An aspartate near the end of the RNA-binding protein KhpA sits in an acidic loop, beside a patch of leucine, isoleucine and valine. What should an antibody Fv offer a target that keeps charge and grease so close together?

The target sequence: MSAVVVDAVEHLVRGIVDNPDDVRVDLITSRRGRTVEVHVHPDDLGKVIGRGGRTATALRTLVAGIGGRGIRVDVVDTDQ

The starting Fv: VH: QVQLQESGPGLVKPSQTLSLTCSFSGFSLSTGVYGVGWIRQPSGKGLEWLAYINYNDRIRYNPSLKSRLTISKDTSKNQVSLKITSVTAADTAVYFCARVEFRVLDYWGQGTLVTVSS VL: DIQMTQSTSSLSASVGDRVTITCRASQRVGILVAWYQQKPGKAVKLLIYYADTLKSGVPSRFSGSGSGTDYTLTISSLQQEDFATYFCQQGTRIPWTFGQGTKLEIK

A model of the two together, with the target as the first chain:
């Protein structure tokens, strides 16, 4: 189930961004719960967030549908 | 009703450590993908972003100040703290904290003035 | 660092005027640009985020536009409460940087 979430998000995000080779998607499990971290080139942050945040909202919906409620989605640049 | 409030010492002597606390309500660093950032404004000047800390303990510092900054959080108290070491008169400013969501500073505190003076 | 330049530091206008404030980034920043309003002694307010998205509760006379490096904030019909200082900010690259501000004053 966790591999399916990561693969789905990675596939979608690679199709959106200008730098698909920089895309990394990780599922992070901690005491605060689970988070899908989407790592993209800094120039692609806006594409993954989308106007009005609509793309990020769609990613949250996708993750909730595949992996269940309570999984957060965060967008992080590859500069660390 | 998101609210943030800064508290600090008002006056700090040169070479000492400035300690600031942001207390907030209406959101938590244990849910969502929120963070808290610090911004300062010297008198009559522009805004300078200092640091943020996120729900997942990710920290980012302004590189020009990184060696002097330490940000930390106490999630159970809804507080974020910032320390600035070795202060000089250049650190005199109004200090703001603000909520961060996806690189946006959407709610700010009123600010607290810190003066560095002998 | 990405510099955000507001070419006008001070602007005089009358109630009812259309006002445009410009901001230029030193390199491409995409949609991660926000506009803020600052009044003395008050918390800074977010007006516009992601270049053109109006924050909930902000009057519709405010609008934003731009992409790449050139951004504008427009107030379509200036009101008495709109006299303030306005800042742009990029959130694409660390450090996040602000324009130097444009003070909007009563003519």
């Amino acid at each position: 189930m966790s591999a399916v979430v990561v693969d789905a998000v990675e596939h979608l995000v690679r199709g959106i961004v200008d730098n698909p080779d920089d895309v990394r998607v990780d599922l992070i499990t901690s005491r605060r719960g689970r988070t899908v971290e989407v790592h993209v080139h800094p120039d692609d942050l806006g594409k993954v967030i989308g106007r009005g945040g609509r793309t990020a909202t769609a990613l949250r919906t996708l993750v909730a549908g595949i992996g269940g409620r309570g999984i957060r989605v965060d967008v992080v640049d590859t500069d660390q | 009703q998101v609210q943030l409030q800064e508290s600090g010492p008002g006056l700090v002597k040169p070479s000492q450590t400035l300690s600031l606390t942001c207390s907030f309500s209406g959101f938590s660093l244990s849910t969502g993908v929120y963070g808290v950032g610090w911004i300062r404004q010297p008198s009559g000047k522009g805004l300078e972003w200092l640091a943020y800390i996120n729900y997942n303990d990710r920290i980012r510092y302004n590189p020009s100040l990184k060696s002097r900054l330490t940000i930390s959080k106490d999630t159970s108290k809804n507080q974020v703290s910032l320390k600035i070491t070795s202060v000089t008169a250049a650190d005199t400013a109004v200090y703001f904290c603000a909520r961060v969501e996806f690189r946006v500073l959407d709610y700010w505190g009123q600010g607290t003035l810190v003066t560095v003076s002998s | 660092d990405i510099q955000m330049t507001q070419s006008t530091s001070s602007l005089s206008a009358s109630v009812g005027d259309r006002v445009t404030i410009t901001c230029r980034a030193s390199q491409r920043v995409g949609i991660l640009v926000a506009w803020y309003q600052q009044k003395p002694g008050k918390a800074v307010k977010l007006l516009i985020y992601y270049a053109d998205t109006l924050k909930s509760g902000v009057p519709s006379r405010f609008s934003g536009s731009g992409s790449g490096t050139d951004y504008t904030l427009t107030i379509s019909s200036l009101q008495q409460e709109d006299f303030a200082t306005y800042f742009c900010q990029q959130g694409t690259r660390i450090p996040w940087t602000f324009g130097q501000g444009t003070k909007l004053e009563i003519k």

Every structure and outcome here reflects a prediction model's view of the interface, not a laboratory measurement. Numbering runs sequentially along each chain, not by an antibody scheme. Binder residues are marked heavy or light; all others are the target's.

Heavy Arg103, in CDR-H3, lies against Leu45 and forms a salt bridge with that aspartate, Asp77. Does predicted binding rise after changing heavy Arg103 to Met? Yes, it rises, and the change is kept. Methionine touches Leu45, Val75 and Asp77, suggesting that a flexible hydrophobic chain is worth more here than a charge pair.

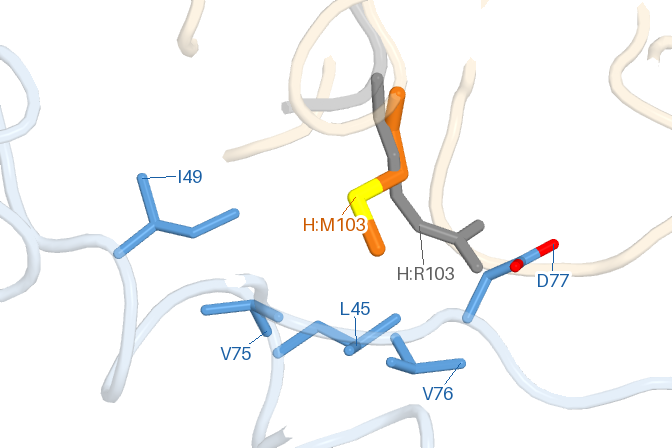
Heavy Arg103 to Met, with the old side chain gray, the new one orange, and target residues including Leu45, Val75 and Asp77 blue. In every panel, a dashed line is a polar contact in that particular model; a bond that most other predictions lack is treated as absent in the text.

Heavy Thr31 grazes Arg72, and light Thr92 rests on Pro42. Does changing heavy Thr31 to Glu and light Thr92 to Leu weaken or strengthen the modelled association? It does neither, so both are left behind. Leucine meets Leu45 instead of Pro42, glutamate still only grazes Arg72, and heavy Arg58 loses its salt bridge with Glu37. Gains and losses may cancel.

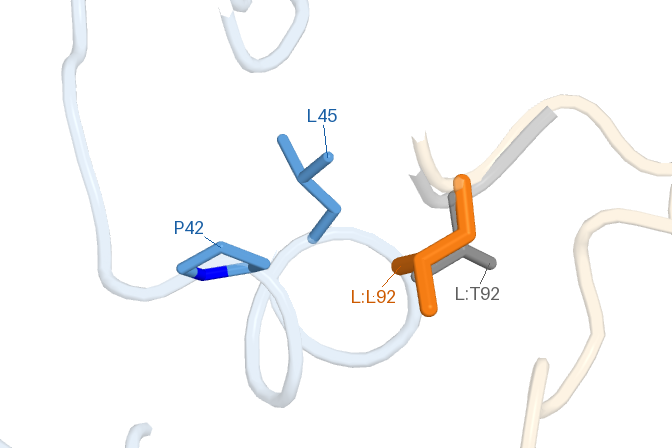
Light Thr92 to Leu, beside target Pro42 and Leu45.

Heavy Ser30 brushes Arg32 and Arg72, while light Tyr50 covers Ile49 and Gly53. Is a variant with heavy Ser30 to Pro and light Tyr50 to Arg predicted to bind worse than the best design so far? Yes, it is. Proline contacts Arg32 and Arg72, and arginine keeps Ile49 and hydrogen-bonds to the Gly50 backbone, but light Thr53 loses Gly52. A flat ring may suit this glycine-rich loop better, though either change could be responsible.

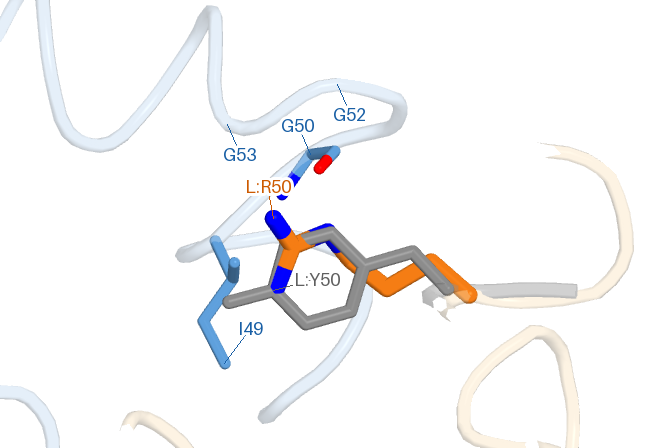
Light Tyr50 to Arg, with target Ile49, Gly50, Gly52 and Gly53.

Heavy Arg60, in CDR-H2, pairs with Asp77 and leans on Asp79. How is the computed favourability of binding affected by heavy Arg60 to Leu, together with heavy Ser30 to Asp near Arg32 and Arg72? It goes down sharply, and the model cannot place the binder reliably. Losing a positive charge beside the acidic loop is a plausible cause.

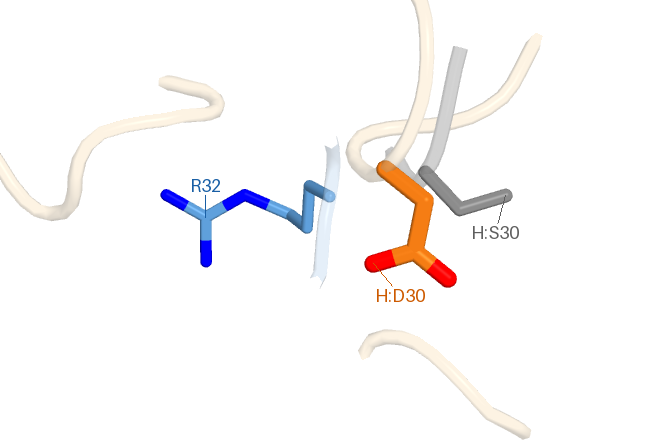
Heavy Ser30 to Asp, near target Arg32.

Heavy Met103 touches Leu45, Val75 and Asp77, and light Thr92 touches Pro42. Does predicted binding rise with heavy Met103 to Arg and light Thr92 to Leu? No, it falls steeply. Leucine stays on Pro42, while arginine regains the Asp77 salt bridge but gives up Leu45 and Val75. The earlier single change at heavy 103 points to arginine as the likelier burden.

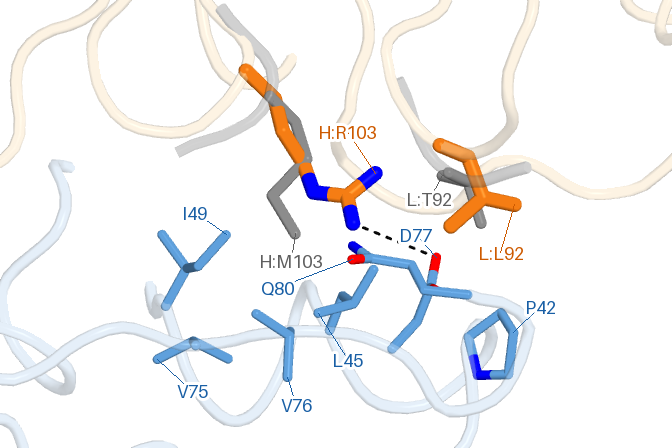
Heavy Met103 to Arg and light Thr92 to Leu, with target Pro42, Leu45, Val75 and Asp77.

Heavy Gly35, in CDR-H1, makes no lasting contact with the target. Does heavy Gly35 to Ala weaken or strengthen the predicted association? It weakens it greatly. Alanine makes no lasting contact either, yet polar links to Arg72, Glu37 and Gly52 vanish elsewhere. The added methyl may shift how the binding loops sit.

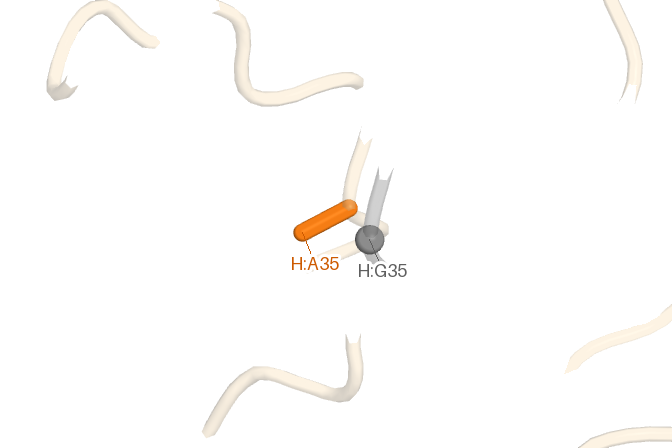
Heavy Gly35 to Ala, with no target residue near enough to draw.

Light Leu32 sits against Leu45, and heavy Arg60 against Asp77 and Asp79. Should we expect a worse binder from heavy Arg60 to Asn with light Leu32 to Tyr? Yes, a far worse one, with no dependable modelled pose. The lost charge, crowding by the larger ring, or both could explain it.

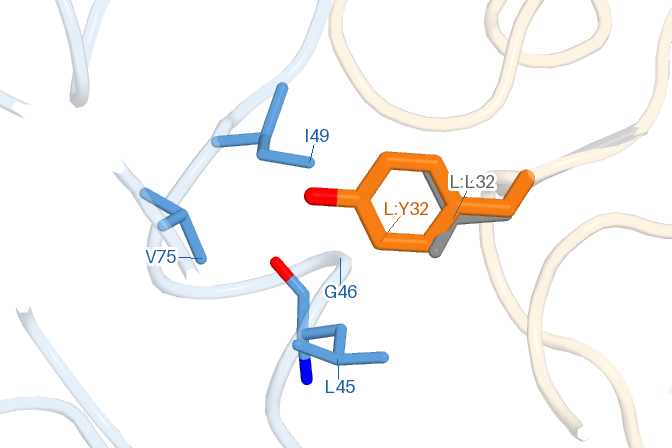
Light Leu32 to Tyr, laid onto the earlier design's pose, near target Leu45, Gly46 and Ile49.

In CDR-H3, heavy Phe102 contacts the target's Arg60 and Asp74, next to heavy Met103 on Leu45, Val75 and Asp77. What do heavy Phe102 to Glu and heavy Met103 to Pro do to the computed favourability of binding? It drops a long way, and the pose becomes uncertain. Glutamate may be repelled by Asp74, and proline may distort the loop.

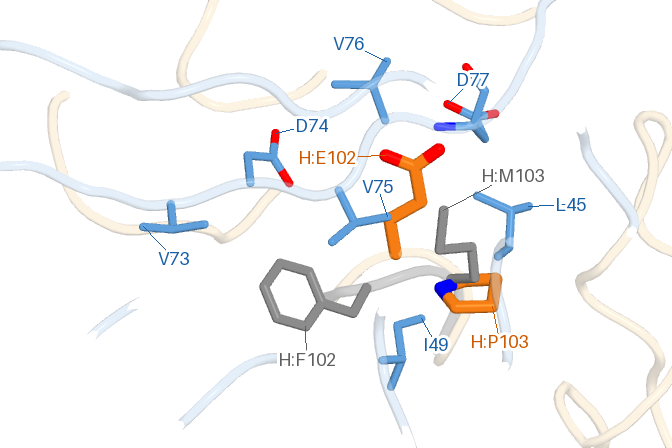
Heavy Phe102 to Glu and heavy Met103 to Pro, laid onto the earlier design's pose, near target Leu45, Asp74 and Val75.

Heavy Gly35 stands clear of the target, while light Thr92 meets Pro42. Does predicted binding rise with heavy Gly35 to Ala and light Thr92 to Asn? Yes, it rises, and both are carried forward. Asparagine only skims Pro42, Leu45 and Thr78, but light Arg93 gains Thr78 and light Ile94 gains Asp77. Since the alanine alone does harm, asparagine appears to make the difference, perhaps by repositioning CDR-L3.

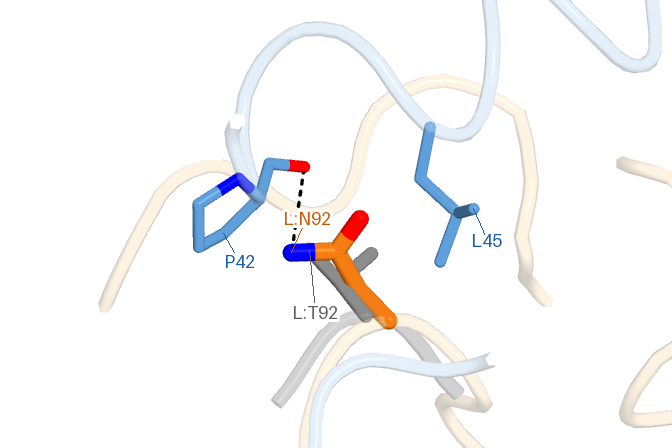
Light Thr92 to Asn, beside target Pro42 and Leu45.

Light Arg93 now touches Pro42 and Thr78 and forms a salt bridge with Asp43. Does light Arg93 to Ser weaken or strengthen the modelled association? It weakens it severely, leaving no trustworthy pose. Short, neutral serine can probably replace neither the charge nor the reach.

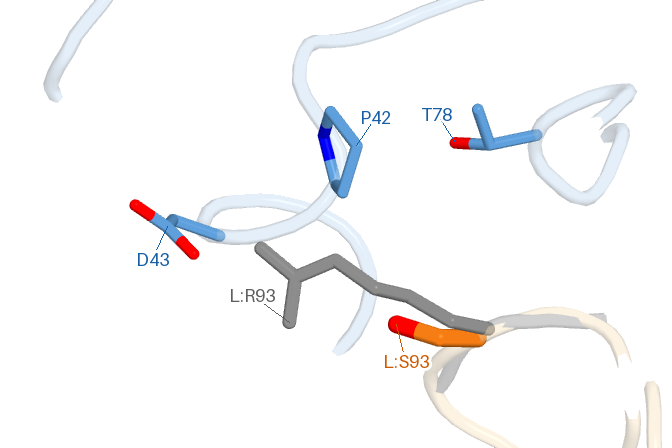
Light Arg93 to Ser, with target Pro42, Asp43 and Thr78.

Heavy Arg60 holds Asp77 and Asp79, and heavy Met103 spans Leu45 and Asp77. With heavy Arg60 to Tyr and heavy Met103 to Val, is predicted binding worse than in the best design so far? Yes, much worse, and the model settles on no clear arrangement. One change removes a charge and the other shortens a hydrophobic chain; either may matter.

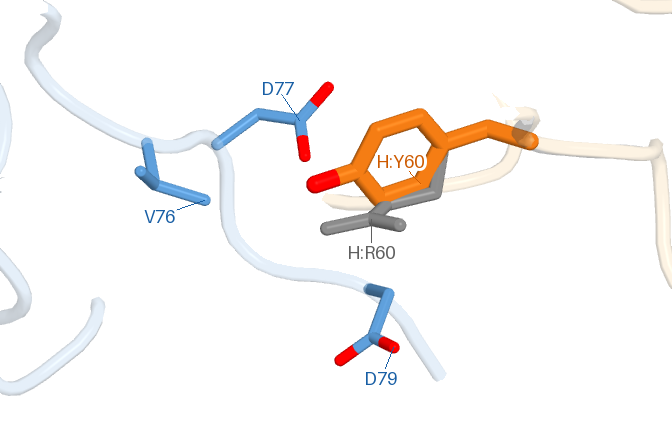
Heavy Arg60 to Tyr, laid onto the earlier design's pose, near target Val76, Asp77 and Asp79.

Heavy Ser30 now makes a backbone hydrogen bond to Arg72. How does heavy Ser30 to Thr affect the computed favourability of binding? It is essentially unaffected, and serine stays. The bond persists, presumably because it does not depend on the side chain.

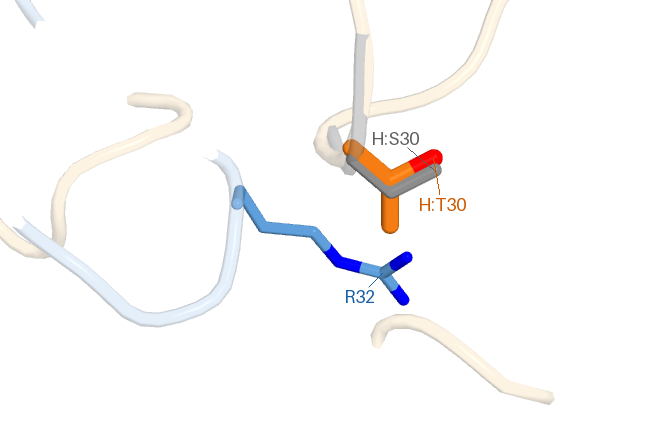
Heavy Ser30 to Thr, near target Arg32.

Heavy Gly32 also bonds to Arg72 through its backbone, while heavy Arg60 engages Asp77 and Asp79. Does predicted binding rise after heavy Gly32 to Glu and heavy Arg60 to Asn? No, it falls sharply. Glutamate hardly reaches Arg72, asparagine merely brushes Gln80, and heavy Tyr52 loses Asp77 too. A loosened hold on the acidic loop probably contributes.

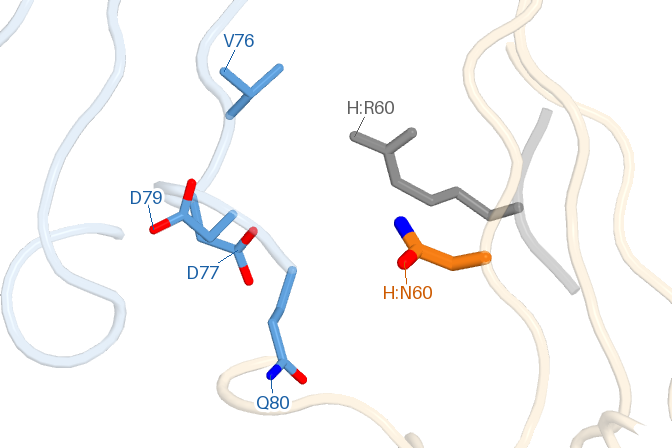
Heavy Arg60 to Asn, with target Asp77, Asp79 and Gln80.

Heavy Phe102 still rests on the target's Arg60 and Asp74. Does heavy Phe102 to Val weaken or strengthen the predicted association? It does neither, and phenylalanine stays. Valine touches Ile49 instead, and heavy Met103 regains Val75, so the aromatic ring seems dispensable.

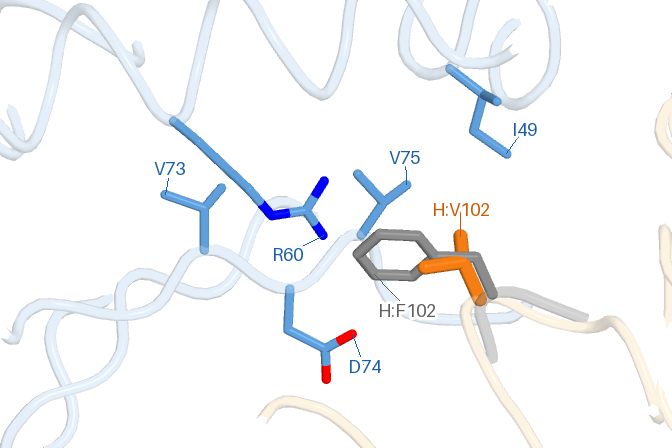
Heavy Phe102 to Val, among target Ile49, Arg60, Asp74 and Val75.

Consider heavy Phe102 to Leu, at that same contact with the target's Arg60 and Asp74, plus heavy Ser30 to Asn, where the backbone bonds to Arg72. Is this variant predicted to bind worse? No, it is predicted to bind better, and both changes are kept. Leucine settles on Val75, heavy Glu101 gains a salt bridge with the target's Arg60, and asparagine just brushes Arg32. Leucine may fit the hydrophobic patch while making room for that charge pair, but neither change is tested alone.

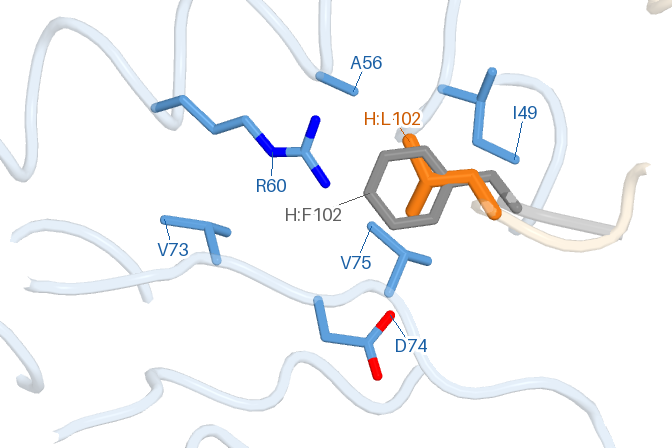
Heavy Phe102 to Leu, among target Ile49, Arg60, Asp74 and Val75.

Heavy Thr31 grazes Arg72, and heavy Arg60 remains on Asp77 and Asp79. How do heavy Thr31 to Val and heavy Arg60 to His affect the computed favourability of binding? It goes down steeply. Valine contacts Arg32 and histidine hydrogen-bonds to Gln80, but these gains apparently cannot replace the Asp77 salt bridge.

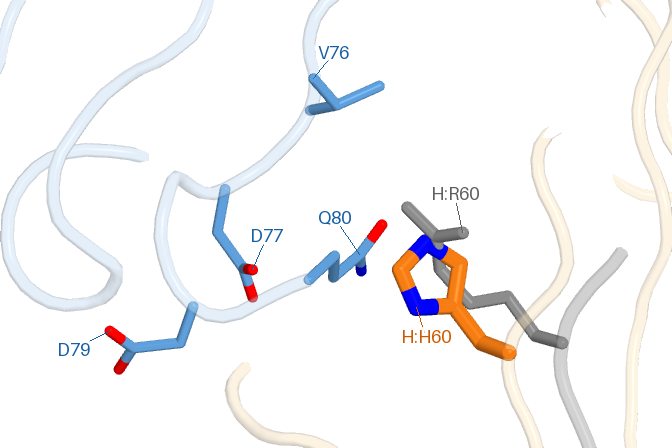
Heavy Arg60 to His, with target Asp77, Asp79 and Gln80.

Light Leu32 touches Leu45, and light Tyr50 lies across Ile49, Gly52 and Gly53. Does predicted binding rise with light Leu32 to Asp and light Tyr50 to Arg? No, it falls a great deal, and the binder's position becomes uncertain. Both changes bring charge to a largely nonpolar surface, where shedding water is probably costly.

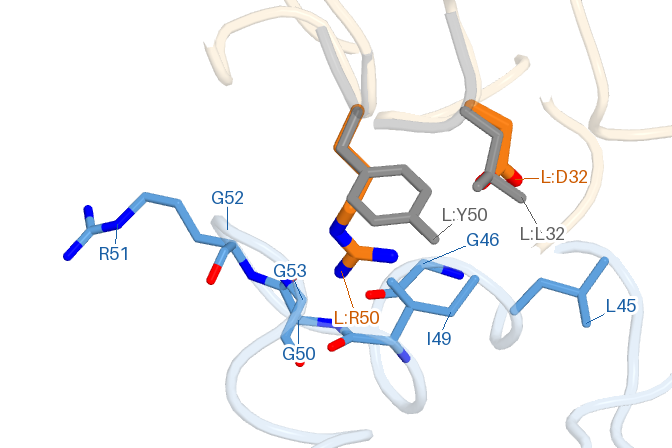
Light Leu32 to Asp and light Tyr50 to Arg, laid onto the earlier design's pose, near target Leu45, Ile49 and Gly52.

The best design overall carries heavy Ser30 to Asn, heavy Gly35 to Ala, heavy Phe102 to Leu, heavy Arg103 to Met and light Thr92 to Asn. It is predicted to bind far better than the start, with a confidently modelled interface.

Its sequence: VH: QVQLQESGPGLVKPSQTLSLTCSFSGFSLNTGVYAVGWIRQPSGKGLEWLAYINYNDRIRYNPSLKSRLTISKDTSKNQVSLKITSVTAADTAVYFCARVELMVLDYWGQGTLVTVSS VL: DIQMTQSTSSLSASVGDRVTITCRASQRVGILVAWYQQKPGKAVKLLIYYADTLKSGVPSRFSGSGSGTDYTLTISSLQQEDFATYFCQQGNRIPWTFGQGTKLEIK

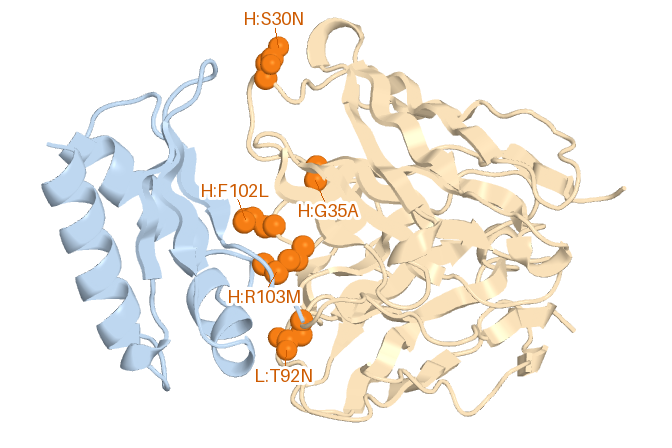
The final complex, with the target pale blue, the binder pale orange and side chains that differ from the start as orange spheres.

So what does KhpA want from a binder? The predictions favour a hydrophobic centre: methionine at heavy 103 and leucines at heavy 102 and light 32, together covering Leu45, Ile49 and Val75, with light Tyr50 across the glycine-rich loop. Around it they favour opposite charges, most clearly light Arg93 against Asp43. Heavy Arg60 against Asp77 looks similarly important, since every variant lacking it fares far worse, though each carries a second change. Heavy Arg58 with Glu37 and heavy Glu101 with the target's Arg60 complete the charged rim, while heavy Tyr52 and heavy Tyr55 hydrogen-bond to acidic side chains.

The predictions argue against putting charge into the hydrophobic centre, even where it makes a salt bridge, and against removing the arginines that face Asp43 and Asp77. They also warn against judging a change out of context: alanine at heavy 35 is favoured together with asparagine at light 92, and strongly disfavoured alone.